Biochemist: A phenylalanine on a strand marks this site on CarD, an RNA polymerase-binding transcription factor from Bacillota. The target reads: MFNVGDKVVYPMHGAGIIESIEEREVLGEISQYYVMHLPVGNMKLFIPLKNVENLGLRQVISPSMVKDVLEVLKTKDTATTLAWNRRYRANLEKIKSGHNILFEVANVVRSLAQRESEKGLSTGEKKMYENACQILISELVLTEGSEEAAVRQWVSKALA

The starting minibinder reads: MTYKEQGREVVRELIEEGGPDLPEDIRRAAEEGLKKLLKVEDEEDQEIILSYLYVLYNSWRLAREQ

Here is the predicted structure of the unmutated complex.
């Protein structure tokens, strides 16, 4: 259960703030919802209270962990012989995981950034990279209370 | 991407990822939700229906990971 003002991560979408609890009728059924605003991407989500424990929501990471997350971005990948399809699926599963682990998302961002610089990304990989970056940046923004532009610079510098 | 385009995308992903193992009640709920999303003109109502589709997808995925 979450309170208004909580900084929460929603799997596959990123971090936001619970702004209110509202009663709404959706598809003919009246229920209570958390109204959550995700400032990176400017998205609003209505999360039914009755399902909240089944959705993999969690609080944002501690500010003390931000350095460790950024260090993941600096790690150099070893070359792999895995087929493109297997790498793509592995990365997709990390982003779509209900376990919602930011270090796994950071690994995806690092791997795709290195591949972009070496070989370029497929259309599907570019979309995955943008999504992974949005998730990572949104959580760092909310954890630090920092501007999106500043966090984007931290990530860019770490990947350089 | 519009809310309607996002709705098509999430339902497509749910159906493709679930394949033959996707429970029929989940498939029907997703298809009905998308059908309503495509007919609704009010943007706030579109956001609510789209959010419902995301909840349906996430709940199904989490149940599989157990």
């Amino acid at each position: 259960m979450f309170n208004v003002g909580d900084k929460v991560v929603y799997p596959m979408h990123g971090a936001g703030i619970i702004e209110s609890i509202e009663e709404r009728e959706v598809l003919g059924e009246i229920s209570q919802y958390y109204v959550m605003h995700l400032p990176v991407g400017n998205m609003k989500l209505f999360i039914p209270l009755k399902n909240v424990e089944n959705l993999g929501l969690r609080q944002v990471i501690s500010p003390s962990m931000v350095k460790d997350v950024l260090e993941v971005l600096k790690t150099k990948d070893t070359a792999t012989t895995l087929a493109w399809n297997r790498r793509y699926r592995a990365n997709l599963e990390k982003i779509k995981s209900g376990h919602n682990i930011l270090f796994e998302v950071a690994n995806v961002v690092r791997s795709l950034a290195q591949r972009e610089s070496e070989k370029g990304l497929s259309t599907g990989e570019k979309k995955m990279y943008e999504n992974a970056c949005q998730i990572l940046i949104s959580e760092l923004v909310l954890t630090e209370g920092s501007e999106e532009a500043a966090v984007r610079q931290w990530v860019s510098k770490a990947l350089a | 991407m519009t809310y309607k385009e996002q709705g098509r995308e999430v339902v497509r992903e749910l159906i493709e990822e679930g394949g033959p193992d996707l429970p029929e009640d989940i498939r029907r709920a997703a298809e009905e939700g998308l059908k309503k999303l495509l007919k609704v003109e009010d943007e706030e109502d579109q956001e609510i229906i789209l959010s419902y589709l995301y909840v349906l997808y996430n709940s199904w995925r989490l149940a599989r990971e157990q």

Structural biologist: The binder's third helix lies across that phenylalanine. All structures and binding effects here are computed, not measured. Each mutant is made from and compared with the incumbent, the best design so far.

Biochemist: Does the binder hold on as well with Glu65Lys?

Structural biologist: No, its predicted hold is weaker. Lysine gains a salt bridge to target Glu93 but loses glutamate's contact with Ser97 and hydrogen bond to the Gly98 backbone. Binder Glu13 also loses its bridge to target Lys96.

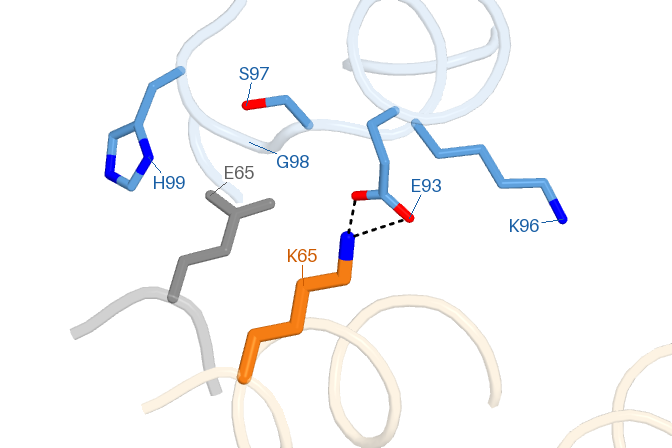
Glu65Lys, old side chain gray and new orange, with target Glu93, Ser97 and Gly98 in blue. Throughout, dashed lines are the polar contacts of just the one model drawn; the discussion ignores those that don't recur across predictions.

Biochemist: What is the net effect of Glu65Ala?

Structural biologist: A predicted loss. Alanine makes no lasting contact, suggesting that glutamate's hydrogen bond to the target loop matters.

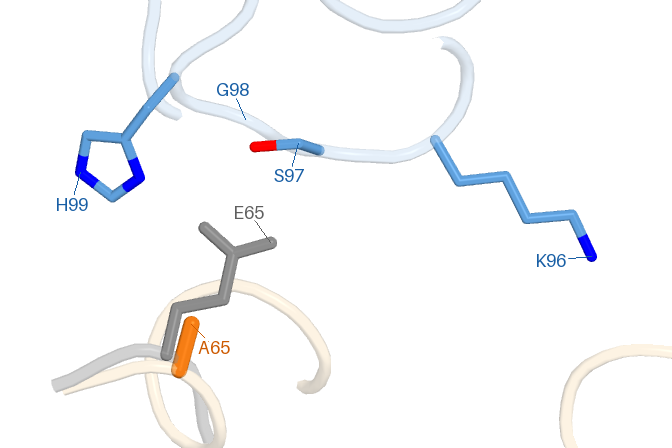
Glu65Ala beside target Ser97 and Gly98.

Biochemist: True or false: Lys36Tyr and the incumbent bind about equally?

Structural biologist: False; modelled binding is worse. Either side chain rests on target Leu27 from the second helix, but binder Glu9 loses its salt bridge to target Lys127, and binder Ile48 leaves target Val26.

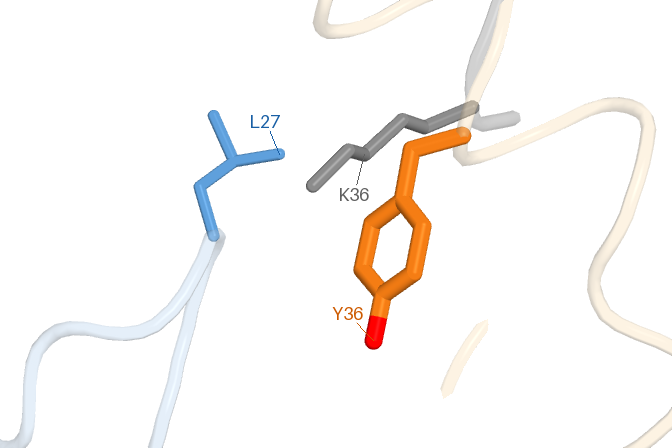
Lys36Tyr beside target Leu27.

Biochemist: Does Lys36Asp hold on as well?

Structural biologist: No, far less well in the prediction. No reliable pose emerges, but short, charged aspartate is probably a poor replacement for lysine's hydrocarbon stem against target Leu27.

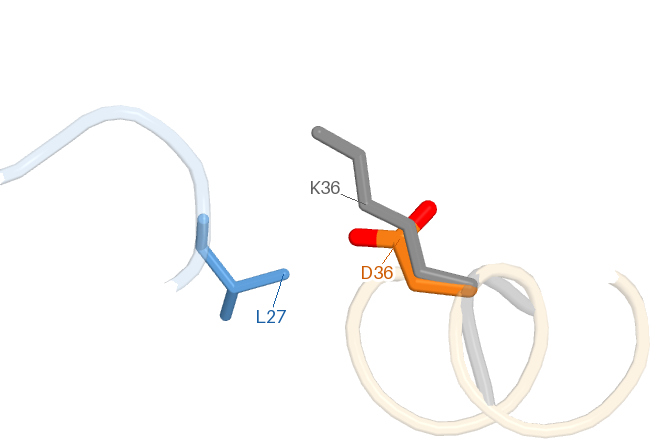
Lys36Asp overlaid on the incumbent's pose, with target Leu27.

Biochemist: What is the net effect of Glu9Arg with Glu13Asn?

Structural biologist: A computed loss. These first-helix glutamates pair with target Lys127 and Lys96, respectively. Removing their negative charge plausibly hurts, though the mutant's placement is uncertain and neither substitution is isolated.

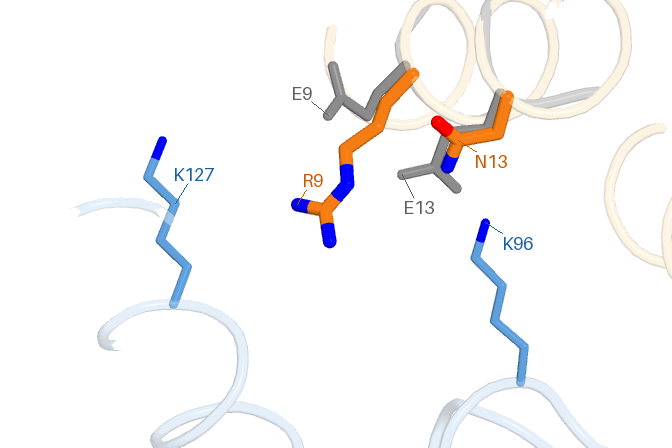
Glu9Arg and Glu13Asn with target Lys96 and Lys127.

Biochemist: Glu13Asp with Arg61Met matches the incumbent: true or false?

Structural biologist: False; expected binding falls. Binder Glu13 bridges to target Lys96, while binder Arg61 bridges to target Glu93, lies against Lys96 and hydrogen-bonds to its backbone. Neither replacement keeps a steady contact, so either could be responsible.

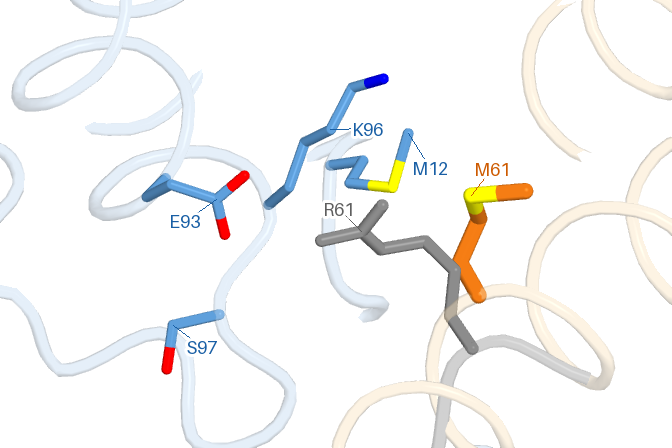
Arg61Met with target Glu93 and Lys96.

Biochemist: Does Tyr57Trp keep the same grip?

Structural biologist: No, the predicted grip weakens. Tyrosine touches target Met12 and hydrogen-bonds to Lys96. Tryptophan's bulk or missing hydroxyl may be the trouble, but its pose is unresolved.

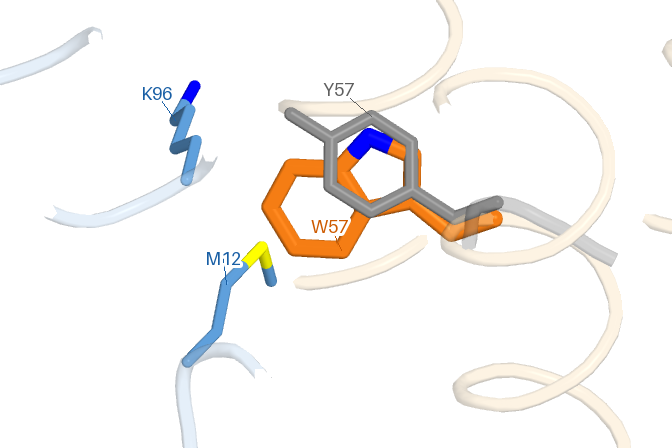
Tyr57Trp with target Met12 and Lys96.

Biochemist: What do Glu47Asp and Arg61Phe do on balance?

Structural biologist: They bring a large predicted loss. Aspartate shortens a side chain resting on target Lys44, and phenylalanine cannot supply arginine's polar bonds. Both could contribute, though no dependable pose shows it.

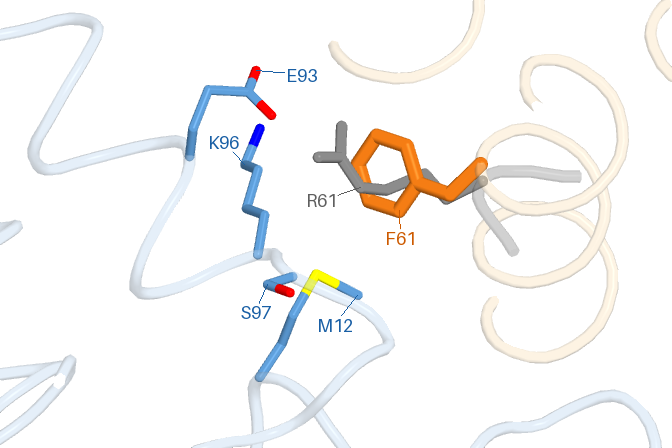
Arg61Phe overlaid on the incumbent's pose, with target Glu93 and Lys96.

Biochemist: True or false: Arg61Gln alone leaves binding about equal?

Structural biologist: False; computed binding is worse. The placement is uncertain, but shorter, neutral glutamine presumably cannot reproduce arginine's contacts with target Glu93 and Lys96.

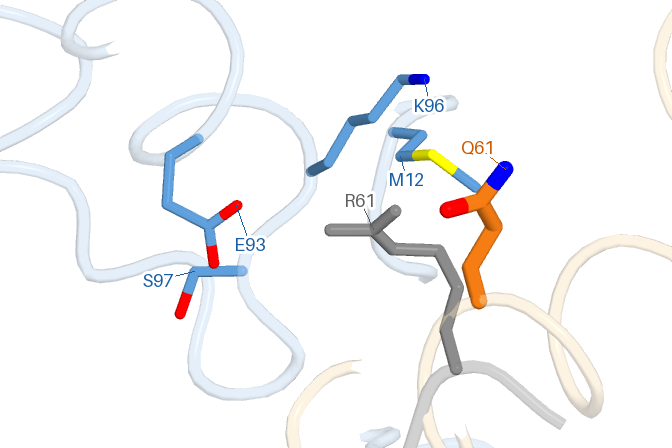
Arg61Gln with target Glu93 and Lys96.

Biochemist: Does Val55Ala hold on as well?

Structural biologist: Yes, and even better by prediction, so it becomes the incumbent. Alanine still touches target Pro48 and Leu55 but drops Asn51. No new contact explains the gain; perhaps a smaller side chain lets the third helix settle more comfortably.

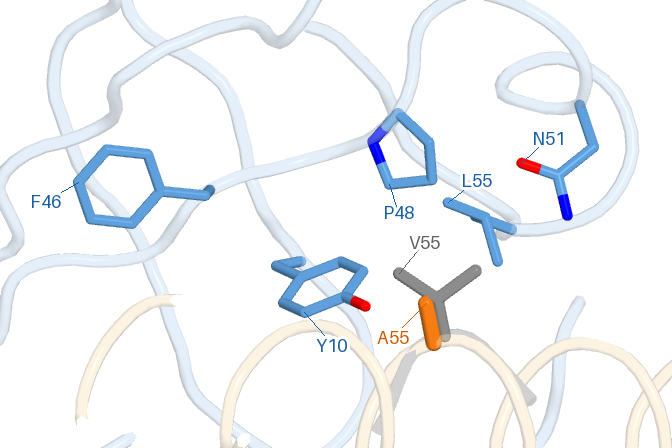
Val55Ala with target Pro48, Asn51 and Leu55.

Biochemist: What is the net effect of adding Leu62Tyr?

Structural biologist: A predicted gain, and it is carried forward. Leucine touches target Asn54, Leu55 and Gly98, whereas tyrosine meets Asn54 and Gly56. Its flat ring may suit the exposed backbone around glycine. Binder Asn58 also comes to rest against target Tyr10.

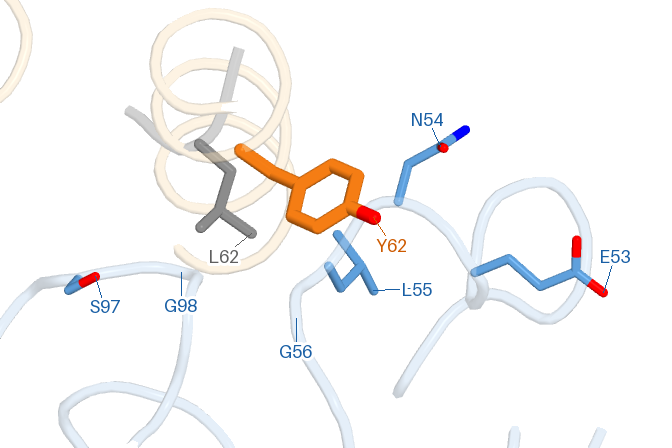
Leu62Tyr with target Asn54, Leu55, Gly56 and Gly98.

Biochemist: Glu65Arg matches this incumbent: true or false?

Structural biologist: False; modelled binding is far worse. Arginine turns a like-charge encounter with target Glu93 into a salt bridge but, like lysine, abandons Ser97 and the Gly98 backbone, which seem to matter more. Binder Glu47 also leaves target Lys44.

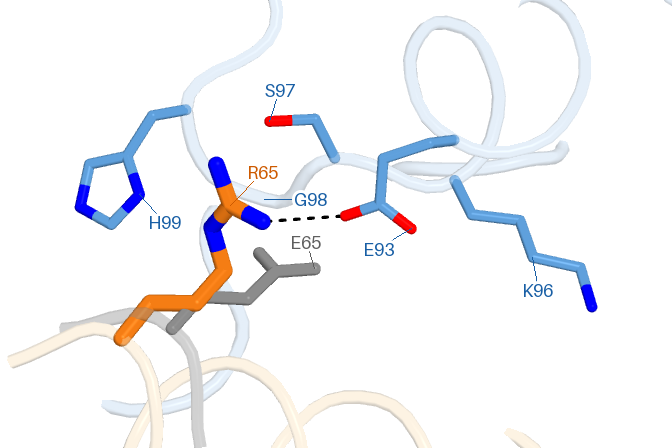
Glu65Arg with target Glu93, Ser97 and Gly98.

Biochemist: Does Glu47Asp alone preserve the hold?

Structural biologist: No, the predicted hold is far weaker. Aspartate touches target Phe46 instead of Lys44, and binder Asn58 slips off target Tyr10. The charge is unchanged, so reach probably matters.

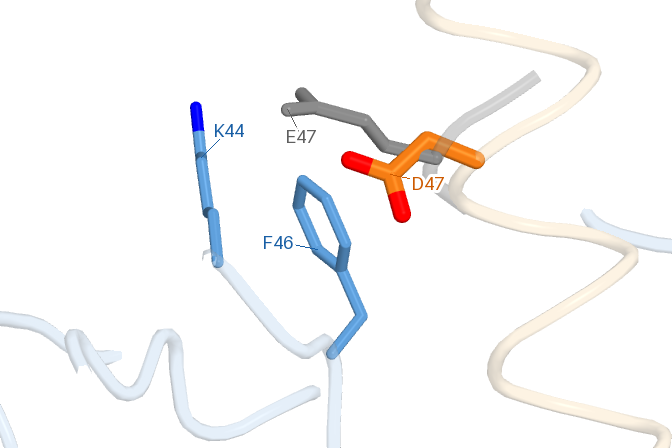
Glu47Asp with target Lys44 and Phe46.

Biochemist: What is the net result of Asn58Gln with Ser59Ala?

Structural biologist: A computed gain, and both join the incumbent. The longer glutamine keeps target Tyr10, adds Pro11 and Leu55, and hydrogen-bonds to the Leu55 backbone. Binder position 59 only grazes the target either way. The backbone of binder Ala55 gains a hydrogen bond to target Tyr10, although some contacts go, including binder Glu13's salt bridge. Glutamine's contribution cannot be separated from alanine's.

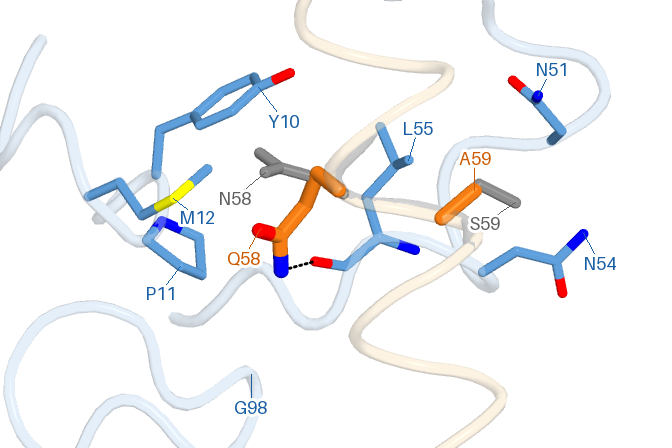
Asn58Gln and Ser59Ala with target Tyr10, Pro11, Asn54 and Leu55.

Biochemist: True or false: Glu47Tyr with Ser51Thr binds about like the incumbent?

Structural biologist: False; expected binding is far worse. Binder Glu47 now forms a salt bridge with target Lys44, and binder Ser51 hydrogen-bonds to the target's Phe46 backbone. Tyrosine removes the charge and threonine may crowd the strand, but the mutant cannot be placed reliably.

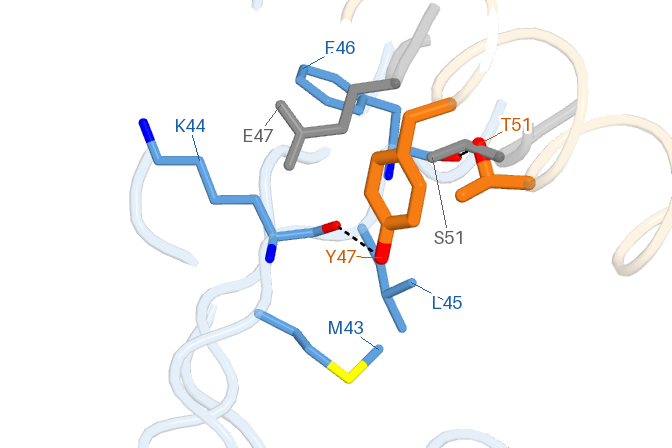
Glu47Tyr and Ser51Thr with target Lys44 and Phe46.

Biochemist: Does Glu47Ala with Tyr62Ala hold on as well?

Structural biologist: No, far less well in the prediction. Binder Ala47 only brushes target Lys44 and Phe46, while binder Ala62 keeps target Asn54 but loses Leu55, Gly56 and Gly98. New contacts elsewhere apparently cannot offset the paired truncations.

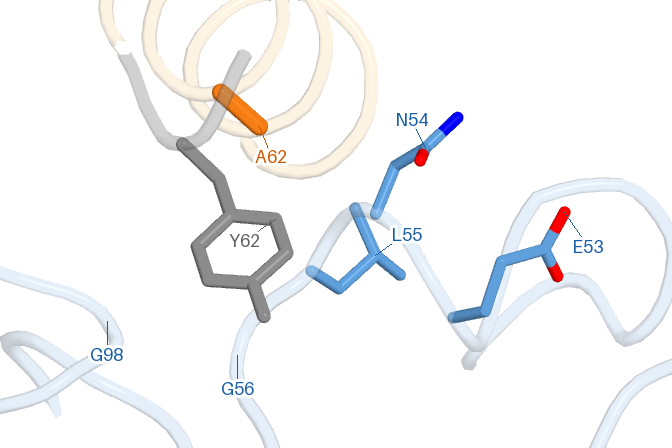
Tyr62Ala with target Asn54, Leu55, Gly56 and Gly98.

Biochemist: What is the net effect of Arg61Glu?

Structural biologist: A predicted loss. Arginine lies against target Met12 and Lys96 and bonds to the latter's backbone. Glutamate gives that up and sits near target Glu93, which probably repels it.

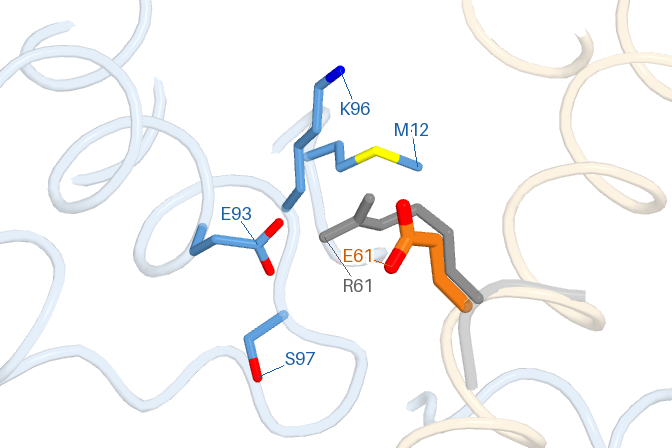
Arg61Glu with target Met12, Glu93 and Lys96.

Biochemist: Glu17Asp with Ala59Tyr leaves binding about equal: true or false?

Structural biologist: False; computed binding is far worse. Either acid at binder position 17 sits near target Glu93. The new tyrosine meets target Asn54, while binder Tyr62 loses target Leu55. Crowding is possible, but these contacts do not clearly explain so large a drop.

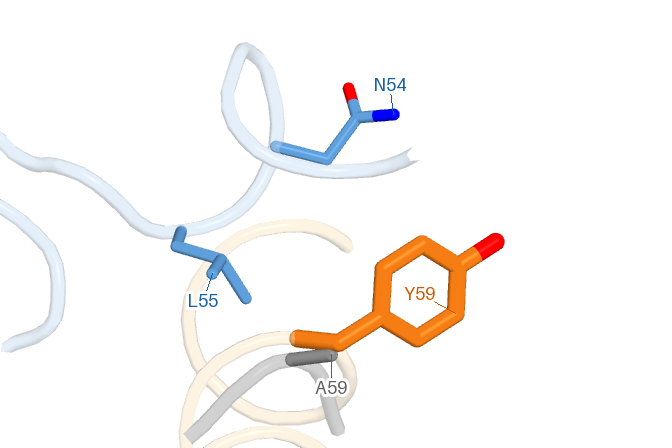
Ala59Tyr with target Asn54 and Leu55.

Biochemist: Does Ile48Val hold on as well?

Structural biologist: Yes, about as well by prediction, and the incumbent stays. Valine keeps target Arg24 and Phe46 but loses Val26, which binder Tyr52 picks up, perhaps compensating.

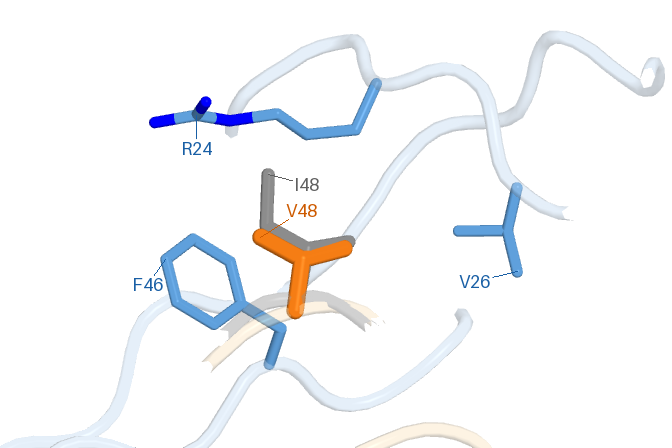
Ile48Val with target Arg24, Val26 and Phe46.

Biochemist: Which design comes out best?

Structural biologist: The one carrying Val55Ala, Asn58Gln, Ser59Ala and Leu62Tyr, with a confidently modelled interface and far better predicted binding than the start. It reads: MTYKEQGREVVRELIEEGGPDLPEDIRRAAEEGLKKLLKVEDEEDQEIILSYLYALYQAWRYAREQ

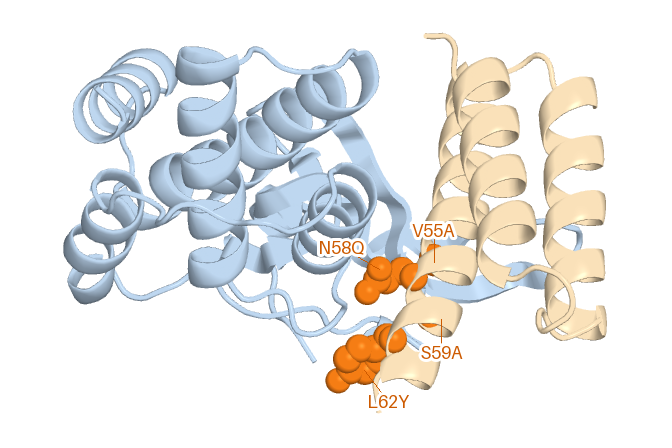
The final complex, target pale blue and binder pale orange, with side chains that differ from the start as orange spheres.

Biochemist: So what does this target want from a binder?

Structural biologist: The predictions favor an interface carried by the third helix, with long polar side chains as anchors. Binder Glu47 reaches target Lys44, and binder Arg61 and Glu65 bond to the target backbone at Lys96 and Gly98. Target Phe46 is met by binder Ser51 and by isoleucine or valine at 48. On the binder they also favor small alanine at 55, tyrosine at 57 and 62, and Gln58 paired with Ala59, supported by Lys36 and the Glu9 and Glu13 pair on the other helices.

They disfavor shortening binder Glu47, replacing Arg61, combining a bulky tyrosine at 59 with Asp17, and trading Glu65's hydrogen bond for a salt bridge to target Glu93.